Q: What is the target?

A: ADP-ribosylation factor-related protein 1, a small GTPase involved in Golgi trafficking.

Q: These are the starting sequences, each numbered sequentially rather than by an antibody scheme.

Target: MYTLLSGLYKYVFQKDEYCILILGLDNAGKTTFLEQTKTKFSKNYKGMNLSKITTTVGLNIGTIDVGKARLMFWDLGGQEELQSLWDKYYAESHGVIYVIDSTDEERLAESKEAFEKMISSEVLEGVPLLVLANKQDVANCMSVPDIKTAFSDCAPKIGKRDCLVQPCTALTGQGVNEGIEWMVKCVIRNIHRPPRLKDIT

Nanobody binder: QVQLVESGGGLVQAGGSLRLSCAASGSTFSDLAIGWYRQAPGKQRDFLAVIYVRGKTEYADSVKGRFTISRDNAKNTAYLQMNSLKVEDTAVYYCAAWGPDGGFGPYWGQGTQVTVSS

This is the structural model for those sequences.
Amino acid sequence: MYTLLSGLYKYVFQKDEYCILILGLDNAGKTTFLEQTKTKFSKNYKGMNLSKITTTVGLNIGTIDVGKARLMFWDLGGQEELQSLWDKYYAESHGVIYVIDSTDEERLAESKEAFEKMISSEVLEGVPLLVLANKQDVANCMSVPDIKTAFSDCAPKIGKRDCLVQPCTALTGQGVNEGIEWMVKCVIRNIHRPPRLKDIT
Amino acid sequence: QVQLVESGGGLVQAGGSLRLSCAASGSTFSDLAIGWYRQAPGKQRDFLAVIYVRGKTEYADSVKGRFTISRDNAKNTAYLQMNSLKVEDTAVYYCAAWGPDGGFGPYWGQGTQVTVSS
């Protein structure tokens, strides 16, 4: 009987598990960002050809390990009818990544509406928020300051939670490391959303 | 850290004009989006106008056609030209700036009083 050895093994090899939602409109670059994250933080992961990534219809899950922390990413579909499913995952989340297409000025109001509905949820109060200003490599894209001004009336609903607006280019990976490292720090220090302990057997 | 200083407020008769200035320091001015707000006694702070890093402008409906926001990046200054002033425009006017760092909150100036007499 190995109950004592099993208990010792679990104690030594436990990972703190954090659930991170990746939200945003369809085609904002959520799946591309997740592929880059896995490529940069997972040894031996061979990612998809990024030019072949298409619209996410369902749920895409990715996992990385950073030290003793395990980040489980939930890449949720961004089409309007799929947005009604987002709130079913809020209670289990430790962090939120919201992705904005910096080149898509025509859909900015739509993105802002989805963002505002999400941050108005009391369930997400205090949950760290990383906003990715994606596609910053494109000439004449909206800058981070311009995105902030367009979303400025959402600031009271954001409140005191940890919040960062990170410029990035998910296609090349620029800005990805910075965003992930920031999120890891925030979820570890957030005493109001402790991690799940995951047995490694 | 961005610091903002407003100037150009004062007393003006209805129908008159004023130009407010917002001088910025502590950051590269061309990287800032700049906005103007006002707060009348007992009221919430109201949005008036914004000029984006790219130069695009937006206005509140209440001031469209009367107020014009502009910027001079060489002087690190944004302006609010206010024409056809009304008694209802009496308020403290605030400059706001959004920079590339941190979260969504803007930096605020100290405000300048504008008083429109009938």
């Amino acid at each position: 009987m190995y109950t004592l050895l099993s208990g010792l093994y679990k104690y030594v090899f436990q990972k703190d598990e954090y659930c991170i939602l990746i939200l945003g409109l369809d085609n904002a670059g959520k799946t591309t960002f997740l592929e880059q994250t896995k490529t940069k933080f997972s040894k031996n992961y061979k990612g998809m050809n990024l030019s072949k990534i298409t619209t996410t219809v369902g749920l895409n899950i990715g996992t990385i390990d950073v030290g003793k922390a395990r980040l489980m990413f939930w890449d949720l579909g961004g089409q309007e009818e799929l947005q009604s499913l987002w709130d079913k995952y809020y209670a289990e989340s430790h962090g939120v990544i919201y992705v904005i297409d910096s080149t898509d000025e025509e859909r900015l109001a739509e993105s802002k509406e989805a963002f505002e509905k999400m941050i108005s949820s009391e369930v997400l109060e205090g949950v760290p928020l990383l906003v990715l200003a994606n596609k910053q490599d494109v000439a004449n894209c909206m800058s981070v300051p311009d995105i902030k001004t367009a979303f400025s009336d959402c600031a009271p609903k954001i409140g005191k939670r940890d919040c960062l607006v990170q410029p990035c280019t998910a296609l090349t990976g620029q800005g990805v490391n910075e965003g992930i490292e920031w999120m890891v720090k925030c979820v570890i220090r957030n005493i109001h959303r402790p991690p799940r302990l995951k047995d490694i057997t | 850290q961005v610091q903002l200083v407003e100037s150009g407020g004062g007393l003006v008769q209805a129908g008159g004009s004023l130009r407010l200035s917002c001088a910025a320091s502590g950051s590269t001015f061309s990287d800032l989006a700049i906005g103007w707000y006002r707060q009348a006694p007992g009221k919430q702070r109201d949005f008036l106008a914004v000029i984006y890093v790219r130069g695009k402008t937006e206005y509140a409906d209440s001031v469209k056609g009367r107020f014009t926001i502009s910027r001079d990046n060489a002087k690190n200054t944004a302006y609010l030209q206010m024409n056809s002033l009304k008694v209802e425009d009496t308020a403290v006017y605030y400059c706001a700036a959004w920079g590339p760092d941190g979260g969504f909150g803007p930096y605020w100036g100290q405000g300048t009083q504008v008083t429109v007499s009938s």

Where is the site?

A: It centres on the target's helical stretch from V144 to I158, with F115, strand residues V131, C163 and V165, and loop residue E105 nearby. All structures and outcomes here are computed, not measured. Each variant alters the binder and is compared with the incumbent, the best design so far.

Q: Is V53P, in CDR2, expected to keep, gain or lose binding?

A: Likely to lose a great deal, with no reliable pose. V53 packs against target P145 and D146, and its backbone hydrogen-bonds to D146. Proline lacks an amide hydrogen and constrains the loop, which may disrupt that bond.

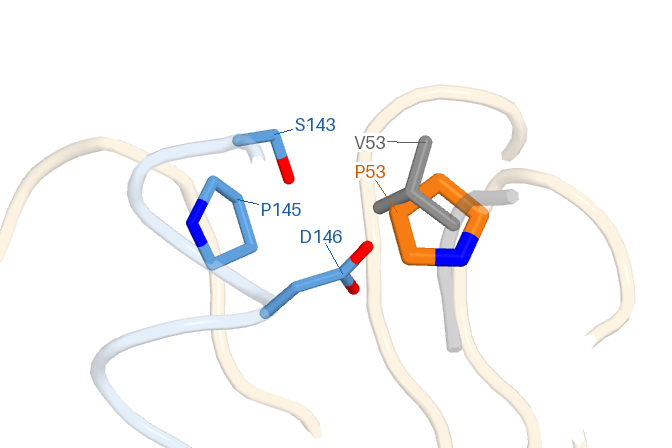
V53P overlaid on the incumbent's pose near target S143, P145 and D146, with the old side chain gray, the new orange and target residues blue. Here and below, any dashes link polar atoms that lie close in one sampled model; the discussion ignores those that don't recur across predictions.

Q: Is binding impaired by F104S, in CDR3?

A: Yes, severely in the prediction, and the pose is uncertain. F104 sits among target F115, V131, K148, F151, I158, C163 and V165. Small, polar serine presumably leaves this largely hydrophobic pocket unfilled.

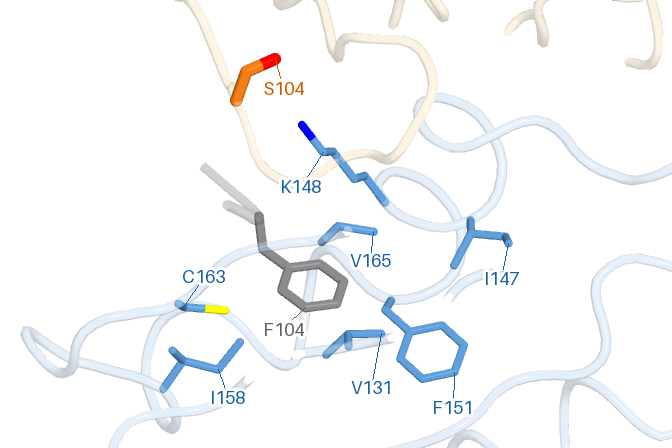
F104S overlaid on the incumbent's pose near target V131, F151, I158 and V165.

Q: What do R54Q and F104W together do to affinity?

A: They lower predicted affinity, and the pose changes. In CDR2, neutral Q54 loses arginine's salt bridges to target E105 and D146. The bulkier W104 keeps most pocket contacts but loses target C163. Either substitution could be responsible.

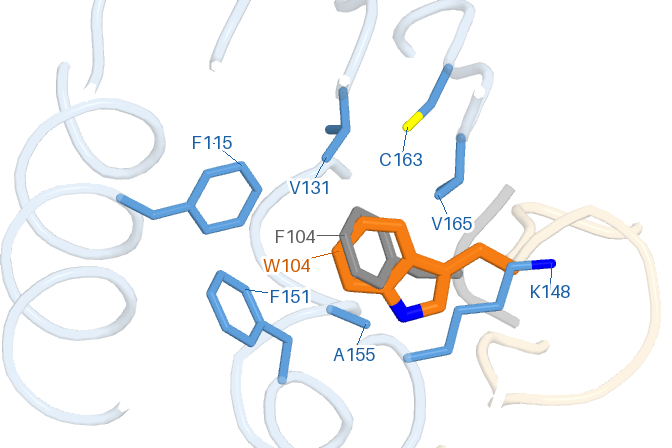
F104W near target F115, V131, F151 and C163.

Q: If the incumbent acquires A33L, in CDR1, which way does binding move?

A: Sharply downward, most likely, and no dependable pose emerges. A33 lies against target P145 and T149, where leucine probably has too little room.

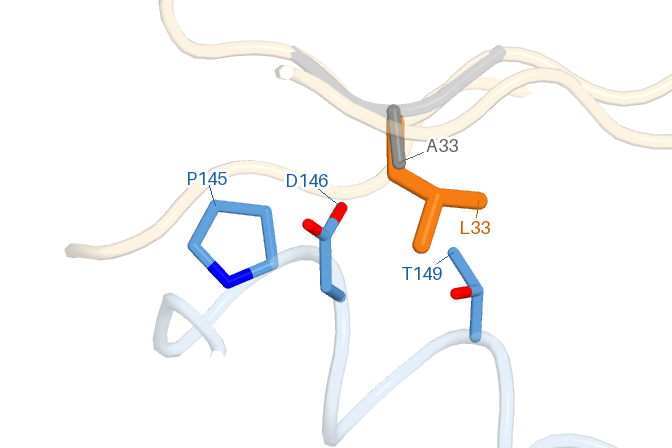
A33L overlaid on the incumbent's pose near target P145, D146 and T149.

Q: Is the G99H variant a stronger binder?

A: No, it is predicted to be equivalent. This CDR3 position hydrogen-bonds to target K148 through its backbone, as histidine still does. The incumbent stays.

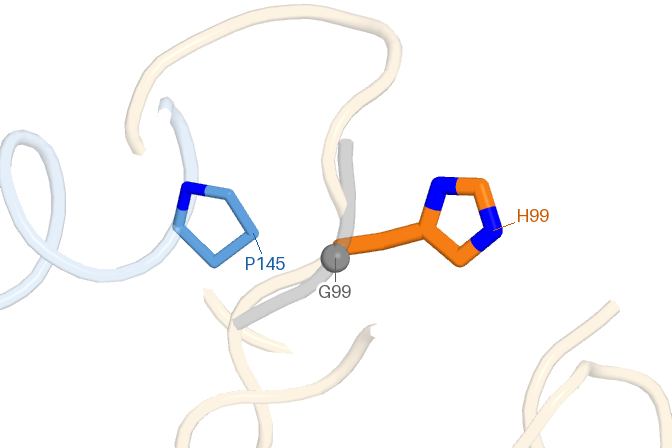
G99H near target P145.

Q: True or false: G99T binds less tightly than the incumbent.

A: False; it is predicted to bind more tightly and becomes the incumbent. The backbone bond to target K148 is unchanged, so contacts do not explain the gain. Branched threonine may steady the loop in a way glycine and histidine do not.

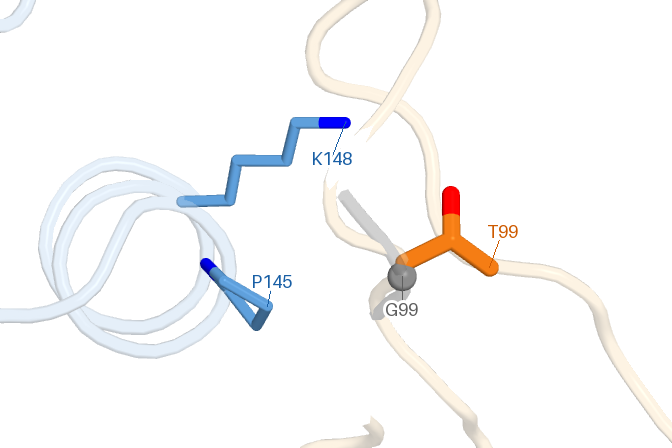
G99T near target P145 and K148.

Q: Should W98D, in CDR3, keep, gain or lose binding?

A: It is expected to lose heavily, with no convincing pose. W98 covers target P145, K148, T149 and S152. Aspartate removes that broad surface and probably puts a charge where nonpolar packing is needed.

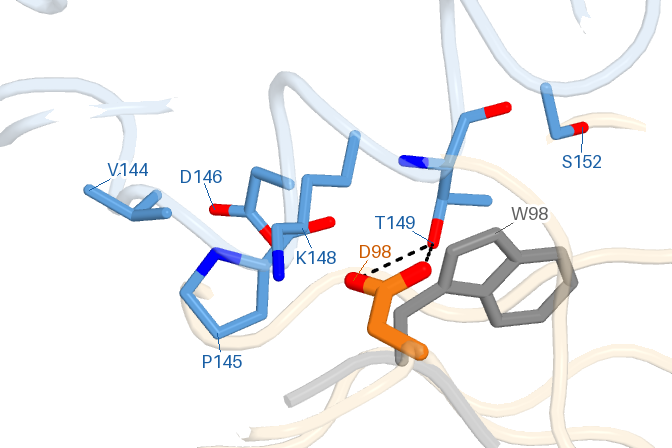
W98D overlaid on target P145, K148, T149 and S152.

Q: Does D101E impair binding?

A: No, predicted binding is preserved, and the incumbent stays. Both acids bond to target K148 through the CDR3 backbone, so the extra side-chain length seems unimportant.

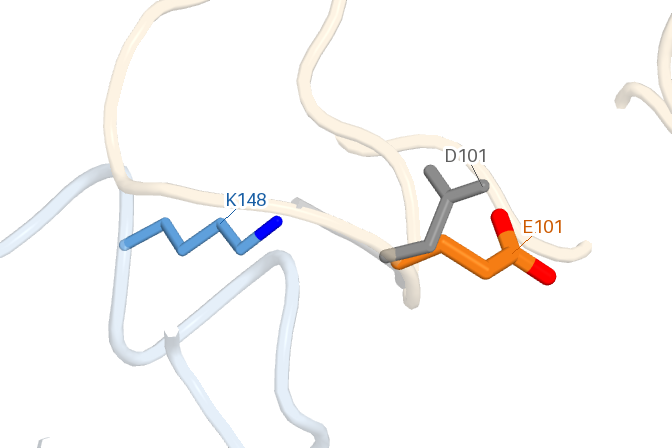
D101E near target K148.

Q: What does E58K, in CDR2, do to affinity?

A: It raises predicted affinity, and joins T99 in the incumbent. Neither side chain touches the target consistently, so direct contacts offer no explanation. Reversing the charge may suit the acidic target surface around E105 and D146.

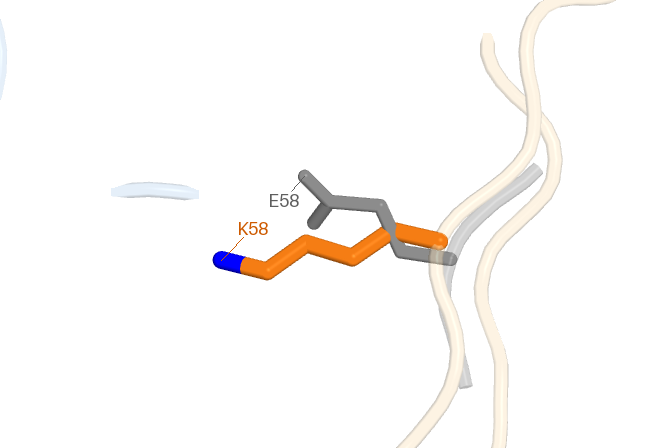
E58K, with no target residue close enough to draw.

Q: If CDR3 acquires P100L and G102S, where does binding go?

A: Probably nowhere, so neither is kept. L100 trades target P145 for V144 and P167 and adds a backbone bond to K148. S102 replaces glycine's backbone pairing with target V165 by a bond to K148, which binder D101 and G103 release. Binder Y52 leaves target T149, while binder R54, K56 and K58 gain contacts with target E105. Gains and losses appear to cancel.

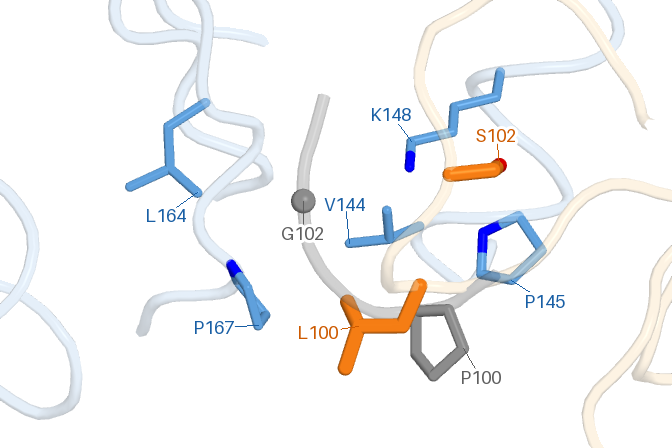
P100L and G102S near target V144, P145, K148 and P167.

Q: Is the variant with V53E and G105A stronger?

A: No, it is predicted to be far weaker. E53 hydrogen-bonds to target S143 but gives up valine's packing and backbone bond, and brings negative charge close to target D146. In CDR3, A105 loses glycine's faint touch on target A155. Repulsion is plausible, though the substitutions are not separated.

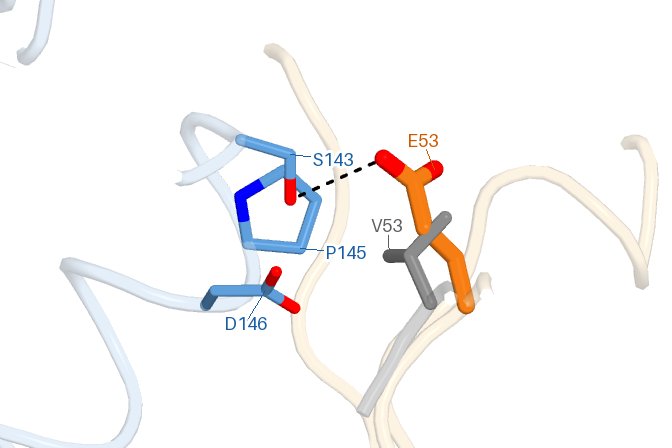
V53E near target S143, P145 and D146.

Q: True or false: with K58 now present, D101E binds less tightly.

A: False; predicted binding is roughly equal. The backbone bond to target K148 persists, and the incumbent retains D101.

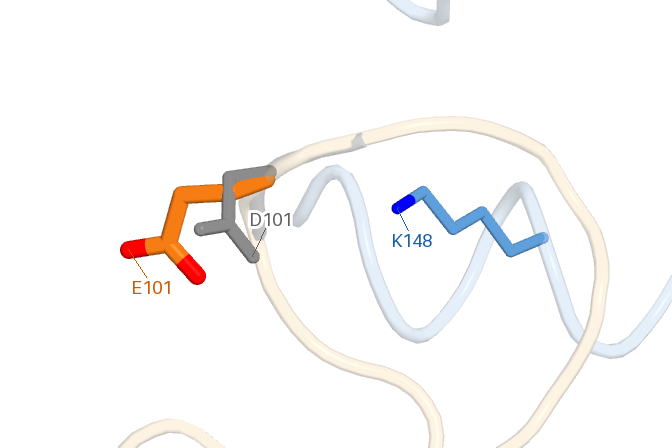
D101E beside target K148.

Q: Is T99G with P100T expected to keep, gain or lose binding?

A: Likely to lose it. G99 still bonds to target K148 and T100 still packs on target P145, so the contacts reveal no cause. Undoing the favorable G99T may contribute, as may losing proline's rigidity.

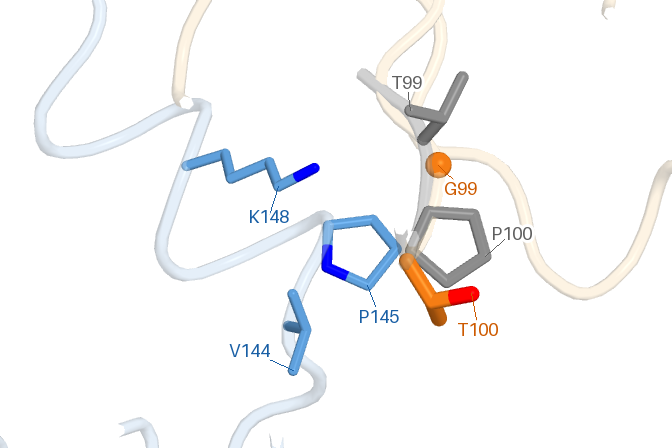
T99G and P100T near target V144, P145 and K148.

Q: Is binding impaired by F104Y?

A: Yes, greatly, according to the prediction. Tyrosine keeps target I158 and C163 and reaches A155, but loses F115, V131, K148, F151 and V165. Binder Y52 also leaves target T149. The added hydroxyl probably fits poorly in the hydrophobic pocket and displaces the ring.

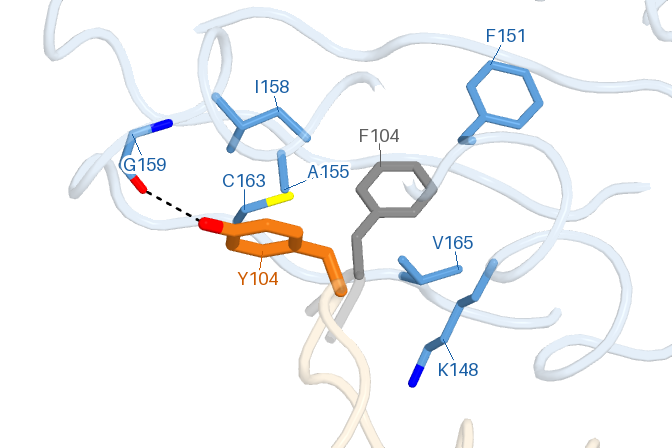
F104Y near target F151, A155, I158 and C163.

Q: What does W98M do to affinity?

A: It lowers predicted affinity. Methionine touches the same target residues as tryptophan, and binder R54 gains a salt bridge to target E105, but binder F104 loses target F115. A flexible chain may support this packing less well than a flat ring.

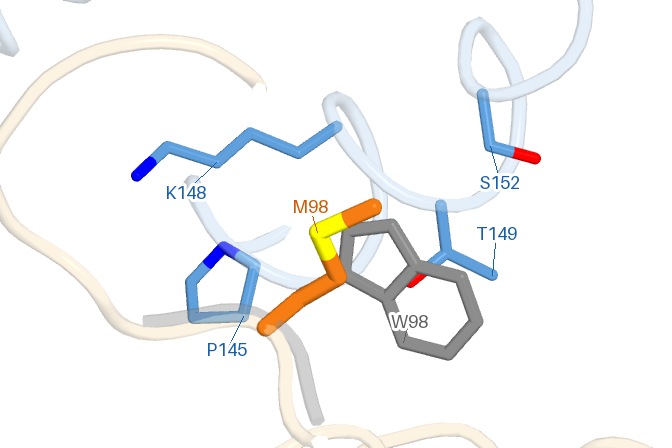
W98M near target P145, K148, T149 and S152.

Q: If CDR1 acquires D31R, which way does binding move?

A: It most likely stays flat, leaving the incumbent in place. Either residue only grazes target P145, so charge here seems to matter little.

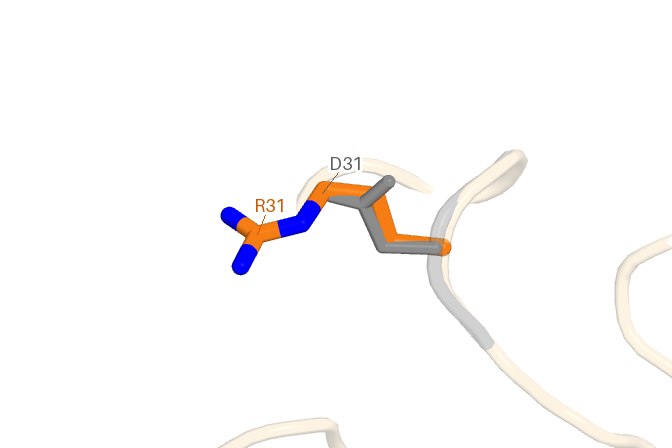
D31R, with no target residue close enough to draw.

Q: Is the Y52F variant stronger?

A: No, it is predicted to be equivalent and is not kept. Both CDR2 rings rest on target D146 and T149, suggesting the hydroxyl is dispensable in this incumbent.

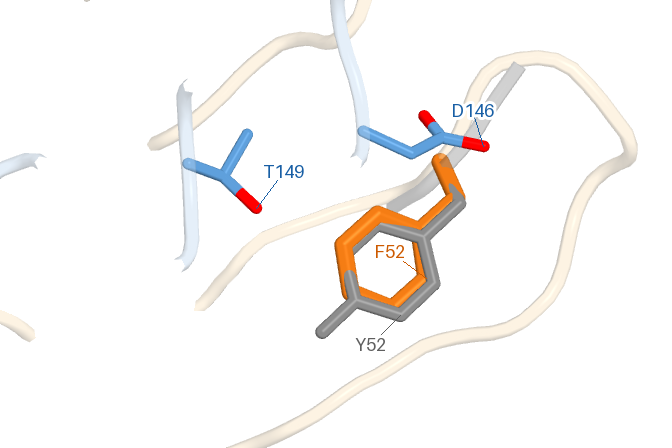
Y52F near target D146 and T149.

Q: True or false: W98F with F104L binds less tightly.

A: False; the pair is predicted to bind more tightly and is carried forward. Both smaller residues keep their predecessors' target contacts. Binder K58 gains a salt bridge to target E105, while binder V53 stops packing on D146. The pair may seat more snugly, but neither can be credited alone.

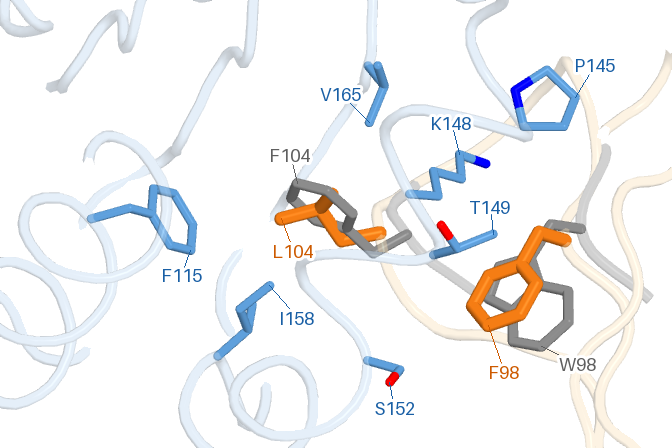
W98F and F104L near target F115, P145, K148, T149, I158 and V165.

Q: Which design is best overall?

A: The one carrying E58K, W98F, G99T and F104L. It is predicted to bind far better than the starting design, with a confidently modelled interface.

Final binder: QVQLVESGGGLVQAGGSLRLSCAASGSTFSDLAIGWYRQAPGKQRDFLAVIYVRGKTKYADSVKGRFTISRDNAKNTAYLQMNSLKVEDTAVYYCAAFTPDGGLGPYWGQGTQVTVSS

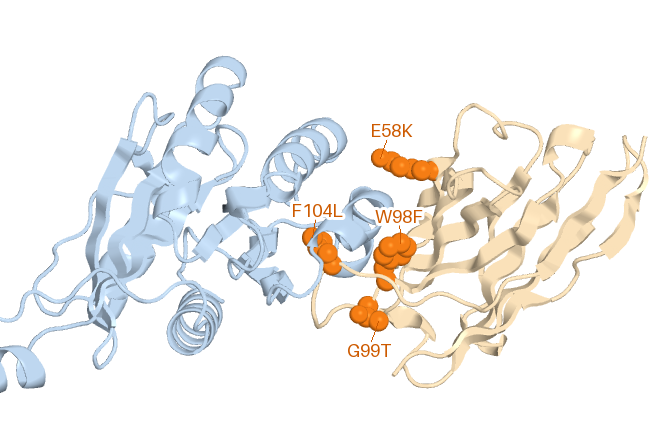
The final complex, with the target pale blue, the binder pale orange and side chains that differ from the start as orange spheres.

Q: What does this target want from a binder?

A: The predictions favor a nonpolar side chain at binder position 104, in the pocket around target F115, V131 and F151, and an aromatic ring at 98, against the target helix. Leucine and phenylalanine, respectively, make the best pair tried. Between them, the CDR3 backbone bonds to target K148 and V165, with threonine preferred at 99.

They also favor a small residue at binder 33, valine at 53 against target P145, and a positively charged CDR2, whose K56 and K58 pair with target E105. Binder positions 31, 52 and 101 tolerate the substitutions tried.

The predictions argue against serine or tyrosine at binder 104, aspartate or methionine at 98, leucine at 33 and proline at 53. Less certainly, they discourage placing an acid beside target D146.